The target was a chalcone synthase from Actinomycetes, or possibly one domain of it: MVEQYLGNDVTTFLASHGLSTTDVGAWVTHPGGPKIINAITETLDLSPQALELTWRSLGEIGNLSSASVLHVLRDTIAKPPPSGSPGLMIAMGPGFCSELVLLRWH

The starting design was a minibinder of 76 residues: HIEGRKERRLQEKLVEIFADEAKLRALKRASKAAGNKDEDLLKQIRETQAIIAKKIEEAAETAGGRLTVGEVQVNV

Folding the sequences together gives this model.
């Protein structure tokens, strides 16, 4: 399920901005759980390190709705990608909805 | 402590963003149920997207970072 709807949603969204997944310098992903994080990694063909901050947040504080996303965003801001890099914030809500936010680091 | 105040302000902003995202999801579902022809709902969707974008940029600023938001999309 995640593989089918999320992969298409992400690639379509990025393409509408002239981007591919390889252009994304930072992934700010809500730590939903190991199966979901692995599914996102596989579906988007991400490097093992791309969701490291998401995995760290899951391991340190667990899956808390608002606080978990805050920790991932805060950690990314502390160690940002190169200036001008795009980033993608990904959240998934009930009913297979996805929330995508295009970020630009400066 | 200054760091504690910054963390509290950042937490409060994220809670606001979470609430606005829930509102956006509800608006998108209502708009879809109306065949995406209700202009008042479409306007509220665009307004809520803009609010979310602004709050994310403000959260980044509070955390000492510099980012801008290009687009907020919700798929329901």
């Amino acid at each position: 399920m995640v593989e089918q709807y999320l992969g298409n949603d992400v690639t379509t969204f990025l393409a509408s901005h002239g981007l591919s997944t390889t252009d994304v310098g930072a992934w700010v992903t809500h730590p939903g759980g190991p199966k979901i994080i692995n599914a996102i990694t596989e579906t988007l063909d991400l490097s093992p390190q791309a969701l490291e901050l998401t995995w760290r947040s899951l391991g340190e504080i667990g899956n808390l709705s608002s606080a978990s996303v805050l920790h991932v965003l805060r950690d990314t801001i502390a160690k940002p990608p190169p200036s001008g890099s795009p980033g993608l914030m990904i959240a998934m809500g009930p009913g297979f909805c996805s929330e995508l936010v295009l970020l630009r680091w400066h | 402590h200054i760091e504690g105040r910054k963390e509290r302000r950042l937490q409060e902003k994220l809670v606001e963003i979470f609430a606005d995202e829930a509102k956006l999801r509800a608006l998108k579902r209502a708009s879809k149920a109306a065949g995406n022809k209700d202009e008042d709902l479409l306007k509220q969707i665009r307004e809520t997207q803009a609010i979310i974008a602004k709050k994310i940029e403000e959260a980044a600023e509070t955390a000492g970072g510099r980012l801008t938001v290009g687009e907020v999309q919700v798929n329901v």

The site had two main parts. The target's strand from Cys97 to Trp105 paired with the binder's C-terminal strand through backbone hydrogen bonds. Beside it, a target helix bearing Leu70, Arg74 and Ile77 met the binder's two helices, the first of which also reached the target's Glu99 and the loop at Pro94.

All structures and effects on binding described here were predicted by a model, and none was measured in a laboratory.

## Candidate 1: E21K

Glu21, on the binder's first helix, lay against the target's Glu99, bringing like charges together. The swap E21K was expected to enhance affinity over the starting design, and this candidate became the running best. Lys21 formed a salt bridge with Glu99, and the binder's Arg25 gained contact with the target's Pro94. Turning repulsion into attraction was the likely benefit.

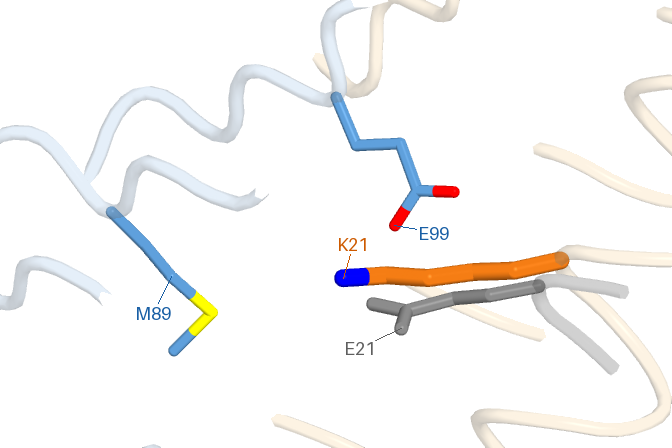
E21K is shown near the target's Met89 and Glu99, with the old side chain gray, the new one orange and target residues blue. Here and below, any dashes link polar atoms that lie close in one sampled model; the text follows the consensus of the predictions, so the two can differ.

## Candidate 2: A59Y

A59Y replaced an alanine on the second helix that had no consistent contact with the target. This swap was expected to enhance affinity and joined E21K in the running best. Tyr59 rested against the target's Leu70 and Leu73 and hydrogen-bonded to the Leu70 backbone. Its ring probably covered hydrophobic surface that alanine was too short to reach.

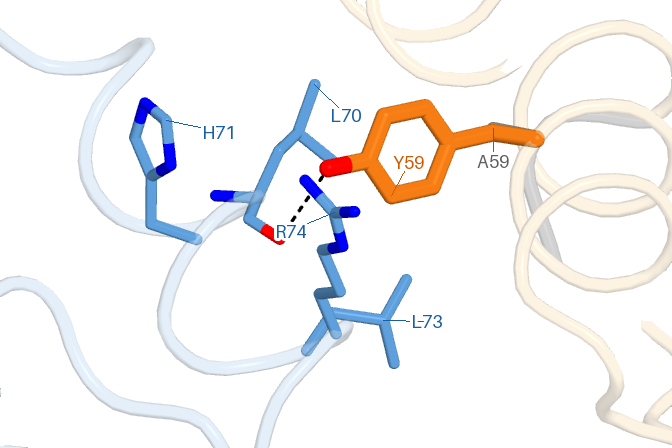
A59Y is shown with the target's Leu70, His71, Leu73 and Arg74.

## Candidate 3: Q73E

Q73E added a charge to the binder's strand, where Gln73 touched the target's Phe13 and paired with the backbone of Leu100. Expected affinity was about the same, so the running best stood. Glu73 kept both interactions, which suggested that its similar shape mattered more than its charge.

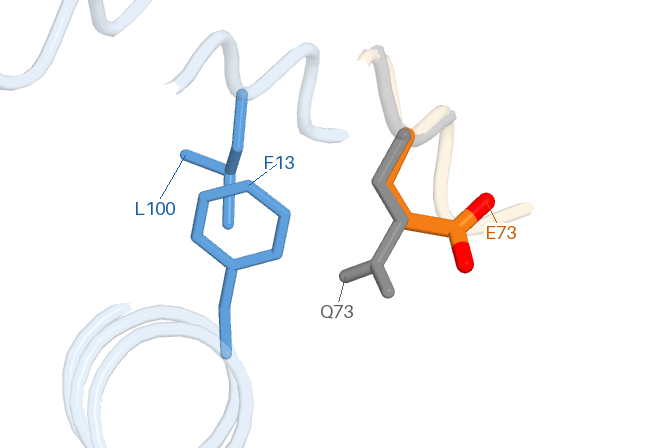
Q73E is shown beside the target's Phe13 and Leu100.

## Candidate 4: K21N and A63M

K21N removed the lysine that bridged to the target's Glu99, while A63M enlarged a second-helix alanine that only grazed the target's Arg74 and Ile77. Together they were expected to reduce affinity, and neither was kept.

Asn21 offered Glu99 a hydrogen bond in place of the salt bridge. Met63 pressed against Arg74 and Ile77, but the binder's Glu7 and Leu10 lost hold of Arg74. Either the missing positive charge or the disturbance around that arginine could have been responsible.

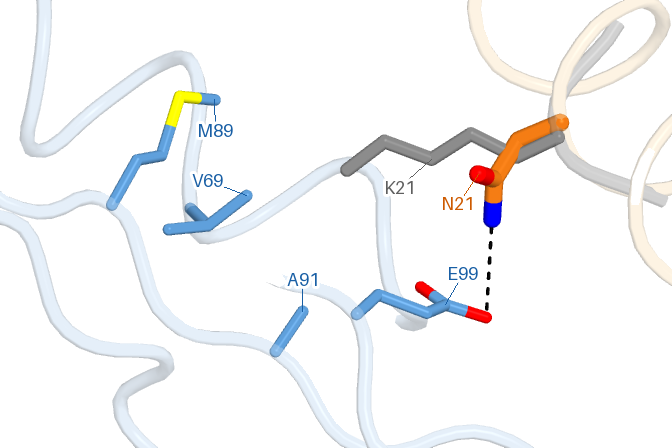
K21N is shown with the target's Val69, Met89, Ala91 and Glu99.

## Candidate 5: K32I

Lys32, on the binder's first helix, made no lasting contact with the target. With K32I, expected affinity was essentially unchanged, and the swap was set aside. Isoleucine found no steady partner either, as would suit a position outside the interface.

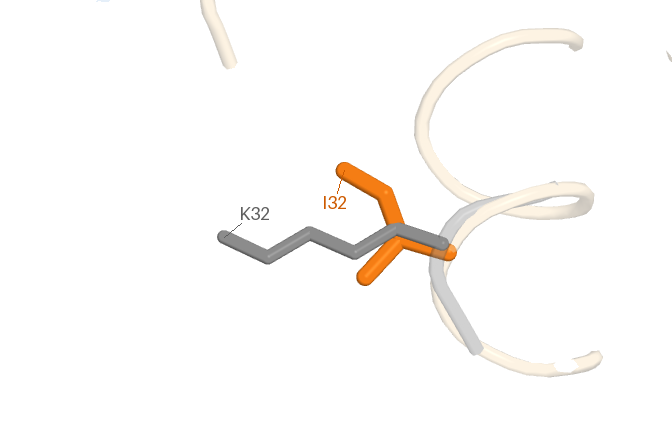
K32I is shown with no target residue close enough to be drawn.

## Candidate 6: E71K

E71K reversed a charge on the binder's strand. Glu71 lay against the target's Phe13 and His17, hydrogen-bonded to His17 and paired with the Leu102 backbone. The swap was expected to leave affinity much as it was, and the running best kept its glutamate. Lys71 lost the bond to His17 but preserved the packing and backbone pairing, so that side-chain bond seemed dispensable.

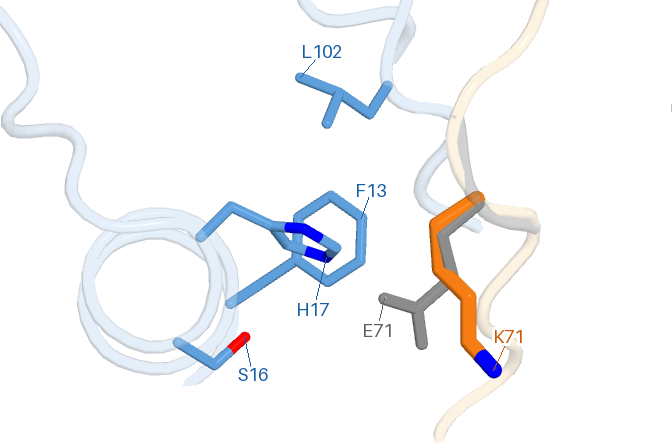
E71K is shown with the target's Phe13, Ser16, His17 and Leu102.

## Candidate 7: I17K and A60M

I17K changed a first-helix residue resting on the target's Leu70, and A60M changed a second-helix residue that just brushed the target's Ile77. The pair was expected to reduce affinity and was dropped.

Lys17 still touched Leu70. Met60 reached the target's Leu73 and Ile77, while the binder's Tyr59 lost contact with Leu73, and its Leu10 with the target's Arg74. Methionine may have crowded its neighbour, or lysine may have suited the hydrophobic surface poorly; the two effects were not separated.

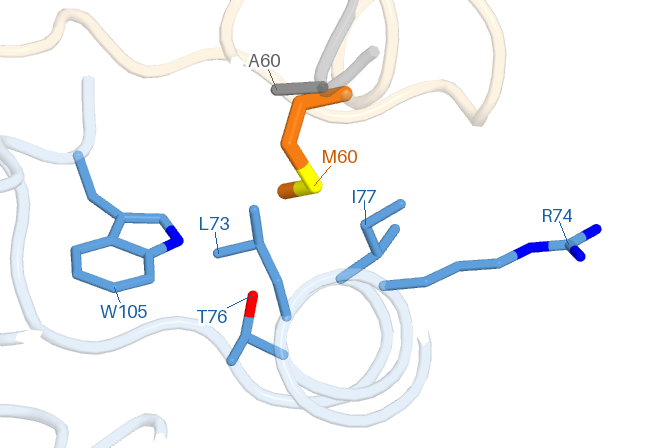
A60M is shown near the target's Leu73, Arg74, Ile77 and Trp105.

## Candidate 8: R25S

Arg25, on the binder's first helix, stretched along the target's Pro94 and Cys97 and formed a salt bridge with Glu99. Shortening it through R25S was expected to reduce affinity, so arginine stayed. Ser25 scarcely reached Cys97, and the binder's Val74 also lost contact with Glu99. Arginine probably contributed through both its length and its charge.

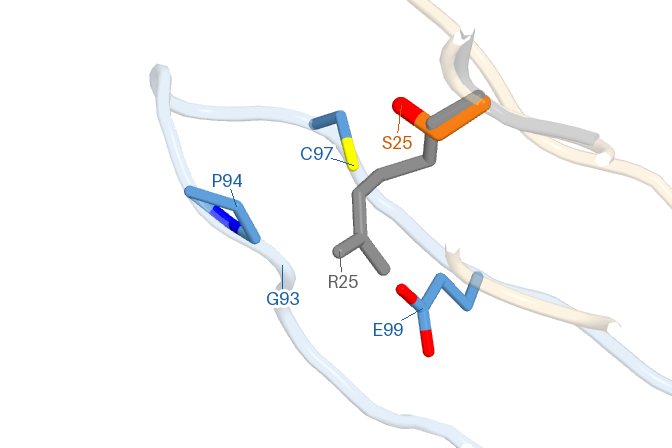
R25S is shown with the target's Gly93, Pro94, Cys97 and Glu99.

## Candidate 9: A60W and V74Y

A60W and V74Y introduced aromatic rings where the binder's Ala60 lightly touched the target's Ile77 and its Val74 leaned on the target's Glu99. This candidate was expected to reduce affinity sharply and was discarded. The binder could not be placed on the target with confidence, so no contacts explained the result. Crowding was plausible, but neither swap could be singled out.

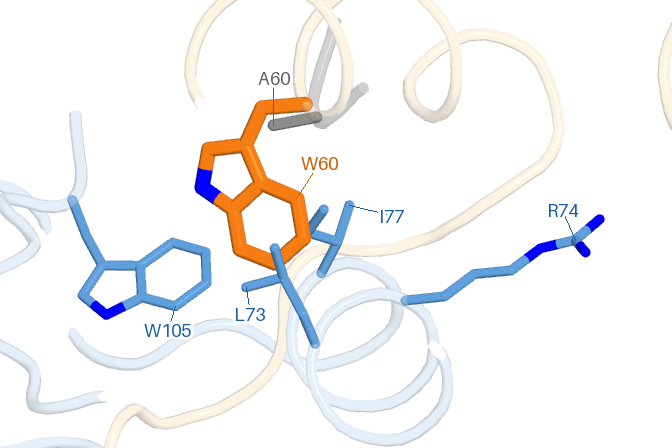
A60W is shown laid onto the earlier design's pose, near the target's Leu73, Arg74, Ile77 and Trp105.

## Candidate 10: L67F

At the start of the binder's strand, Leu67 sat against the target's Trp105. L67F was expected to reduce affinity and was not carried forward. Phe67 touched a broader patch, made of the target's Leu73, Ile77, Leu103 and Trp105, while the binder's Leu10 parted from the target's Arg74. The ring may have nudged the binder out of position, though the contacts did not clearly explain the loss.

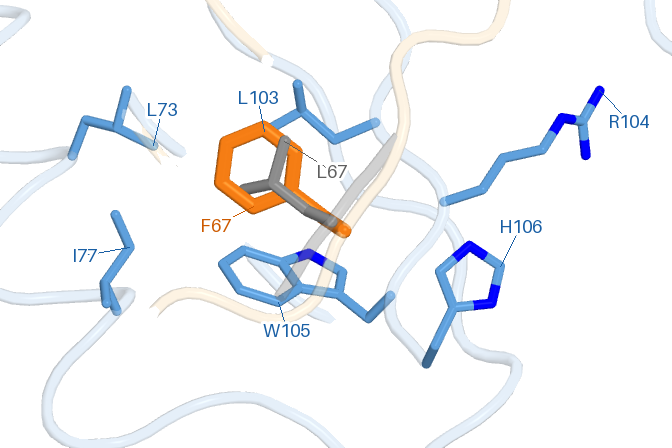
L67F is shown among the target's Leu73, Ile77, Leu103 and Trp105.

## Candidate 11: V72S

V72S put a small polar residue in the middle of the binder's strand, where Val72 met the target's Val101. This single swap was expected to reduce affinity greatly, and valine was retained.

Ser72 still touched Val101, but the binder's Ile56 and Val69 no longer did, and its Arg25 lost the salt bridge to the target's Glu99. Valine is hydrophobic and favors strand geometry, so it probably held together a cluster around Val101 that supported the wider interface.

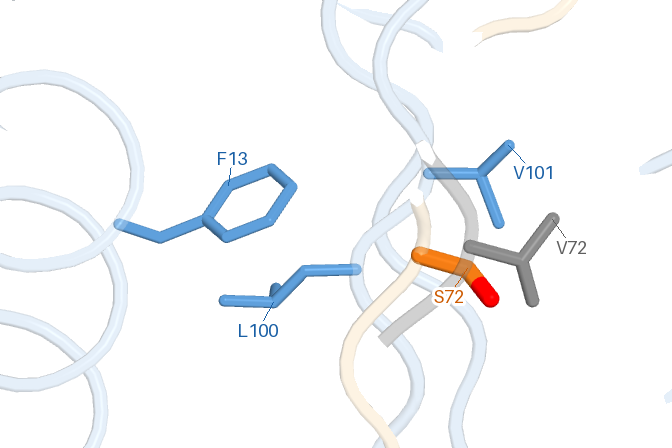
V72S is shown with the target's Phe13, Leu100 and Val101.

## Candidate 12: L14K

Leu14, on the binder's first helix, contacted the target's Ala67, Leu70 and His71. No appreciable change in affinity was expected from L14K, and the running best stood. Lys14 lost His71 but stayed against Ala67 and Leu70, where the hydrocarbon part of its side chain presumably stood in for leucine.

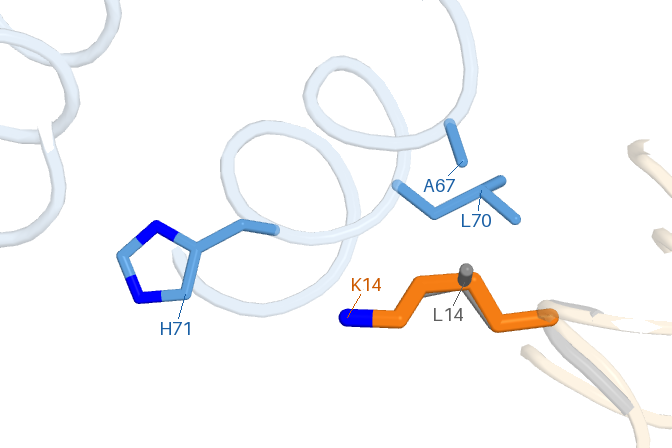
L14K is shown beside the target's Ala67, Leu70 and His71.

## Candidate 13: R25F and E71I

R25F replaced the arginine that spanned the target's Pro94, Cys97 and Glu99, and E71I replaced the glutamate lying on the target's Phe13 and His17. The combination was expected to reduce affinity by a wide margin and was dropped.

Both new residues kept the local packing, but the salt bridge to Glu99 and the hydrogen bond to His17 disappeared. Other losses included the bond from the binder's Arg29 to the Pro94 backbone. Since E71K had been tolerated and R25S had not, position 25 was the likelier cause, although E71I could have contributed.

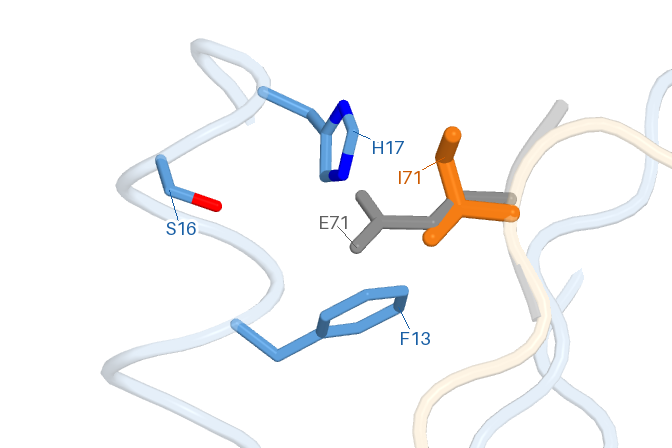
E71I is shown with the target's Phe13, Ser16 and His17.

## Candidate 14: N75G

N75G removed a side chain at the end of the binder's strand that touched the target's Asp9 and hydrogen-bonded to Ser98. The swap was expected to reduce affinity, so asparagine stayed. Gly75 kept only the backbone pairing with Ser98, and the binder's Phe18 and Arg29 also lost contacts. Glycine's flexibility and lack of a side chain may both have loosened the strand's end.

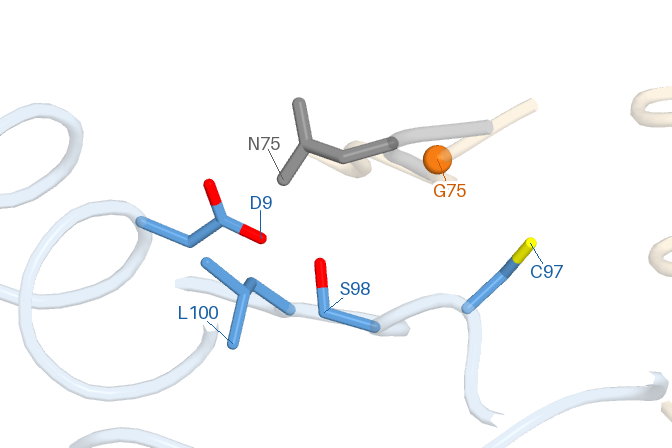
N75G is shown with the target's Asp9, Cys97, Ser98 and Leu100.

## Candidate 15: F18K and Y59F

F18K replaced a first-helix ring lying on the target's Ala67, while Y59F removed the hydroxyl from the tyrosine at the target's Leu70 and Leu73. Expected affinity held about level, and neither swap was adopted.

Lys18 only skimmed the target's Ser65, Ser66 and Ala67. Phe59 lost the hydrogen bond to the Leu70 backbone but touched both leucines and the target's Arg74. Unless the swaps offset each other, neither the ring at 18 nor the hydroxyl at 59 was essential.

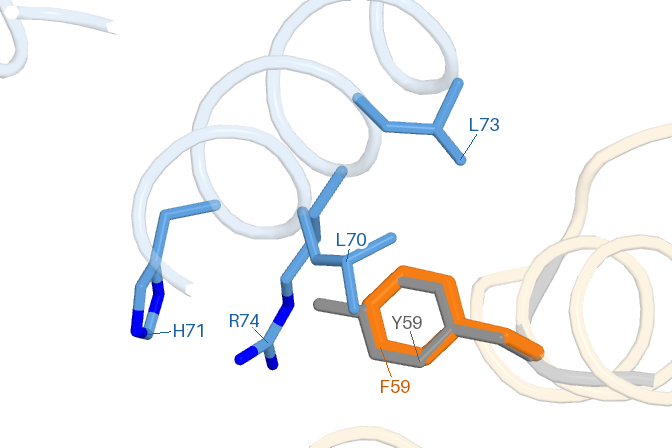
Y59F is shown with the target's Leu70, His71, Leu73 and Arg74.

## Candidate 16: F18Y and V74N

F18Y added a hydroxyl to the ring beside the target's Ala67, and V74N placed a polar residue where valine touched the target's Glu99. These swaps were expected to reduce affinity and were left behind.

Tyr18 shifted to the target's Ser66, and Asn74 made only glancing contact with Ser98 and Glu99. The binder's Tyr59 and Asn75 lost their packing against the target's Leu70 and Asp9, respectively. Asparagine may have supported the strand less well than valine, but its effect was not isolated.

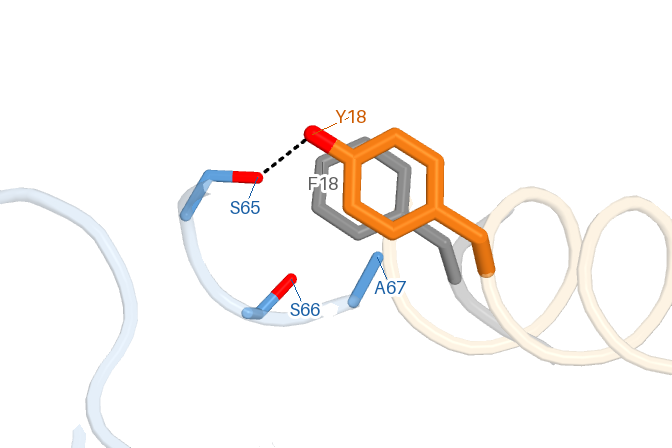
F18Y is shown near the target's Ser65, Ser66 and Ala67.

## Candidate 17: L14E and F18A

L14E put an acid where leucine touched the target's Ala67, Leu70 and His71, and F18A trimmed away the neighbouring ring on Ala67. The pair was expected to enhance affinity, and both swaps entered the running best.

Glu14 stayed against Ala67 and Leu70, hydrogen-bonded to His71 and formed a salt bridge with the target's Arg74, to which the binder's Tyr59 now also hydrogen-bonded. Ala18 hardly reached the target's Ser66. The new polar network was a plausible source of the gain, consistent with lysine at 14 bringing none, but F18A may have helped too.

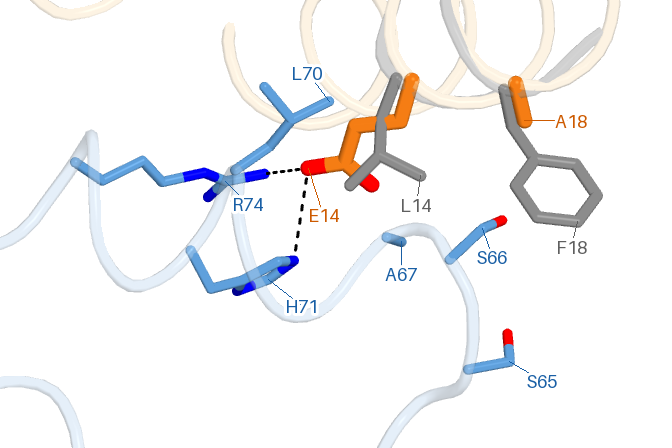
L14E and F18A are shown with the target's Ser66, Ala67, Leu70, His71 and Arg74.

## The overall best design

Candidate 17, carrying L14E, F18A, E21K and A59Y, was the best overall. Its interface was predicted with confidence, and its swaps together were expected to enhance affinity greatly over the start.

Its sequence was: HIEGRKERRLQEKEVEIAADKAKLRALKRASKAAGNKDEDLLKQIRETQAIIAKKIEEYAETAGGRLTVGEVQVNV

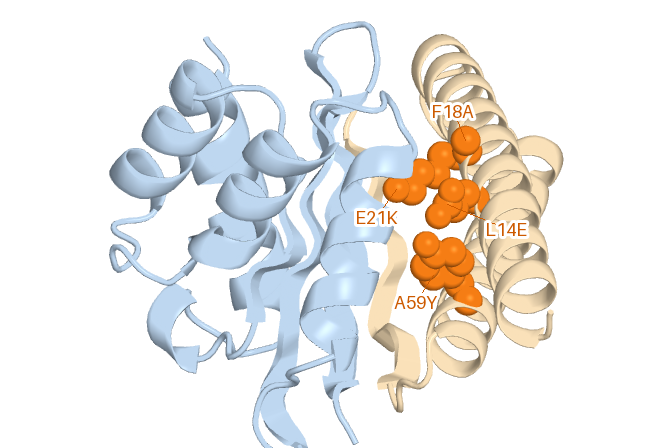
The whole complex is shown with the target pale blue, the binder pale orange and the side chains that differ from the start as orange spheres.

## What this target wanted from a binder

The predictions favored a binder strand paired along the target's Ser98 to Arg104, with a hydrophobic valine at 72 against the target's Val101, a hydrogen-bonding asparagine at 75 and, less certainly, valine at 74. They also favored complementary charges on the first helix: long, positive side chains at 21 and 25 for the target's Glu99, and probably glutamate at 14, tested only alongside alanine at 18, for its His71 and Arg74. An aromatic ring at binder position 59 suited the target's Leu70 and Leu73, while positions 32, 71 and 73 tolerated the single swaps tried.

The predictions argued against an acid at binder position 21, against giving up arginine at 25, and against serine at 72 or glycine at 75. Every candidate with more bulk at 60, 63 or 67 also fared worse, though only position 67 was tested alone. Near the target's Ile77, touching more surface did not bring higher predicted affinity.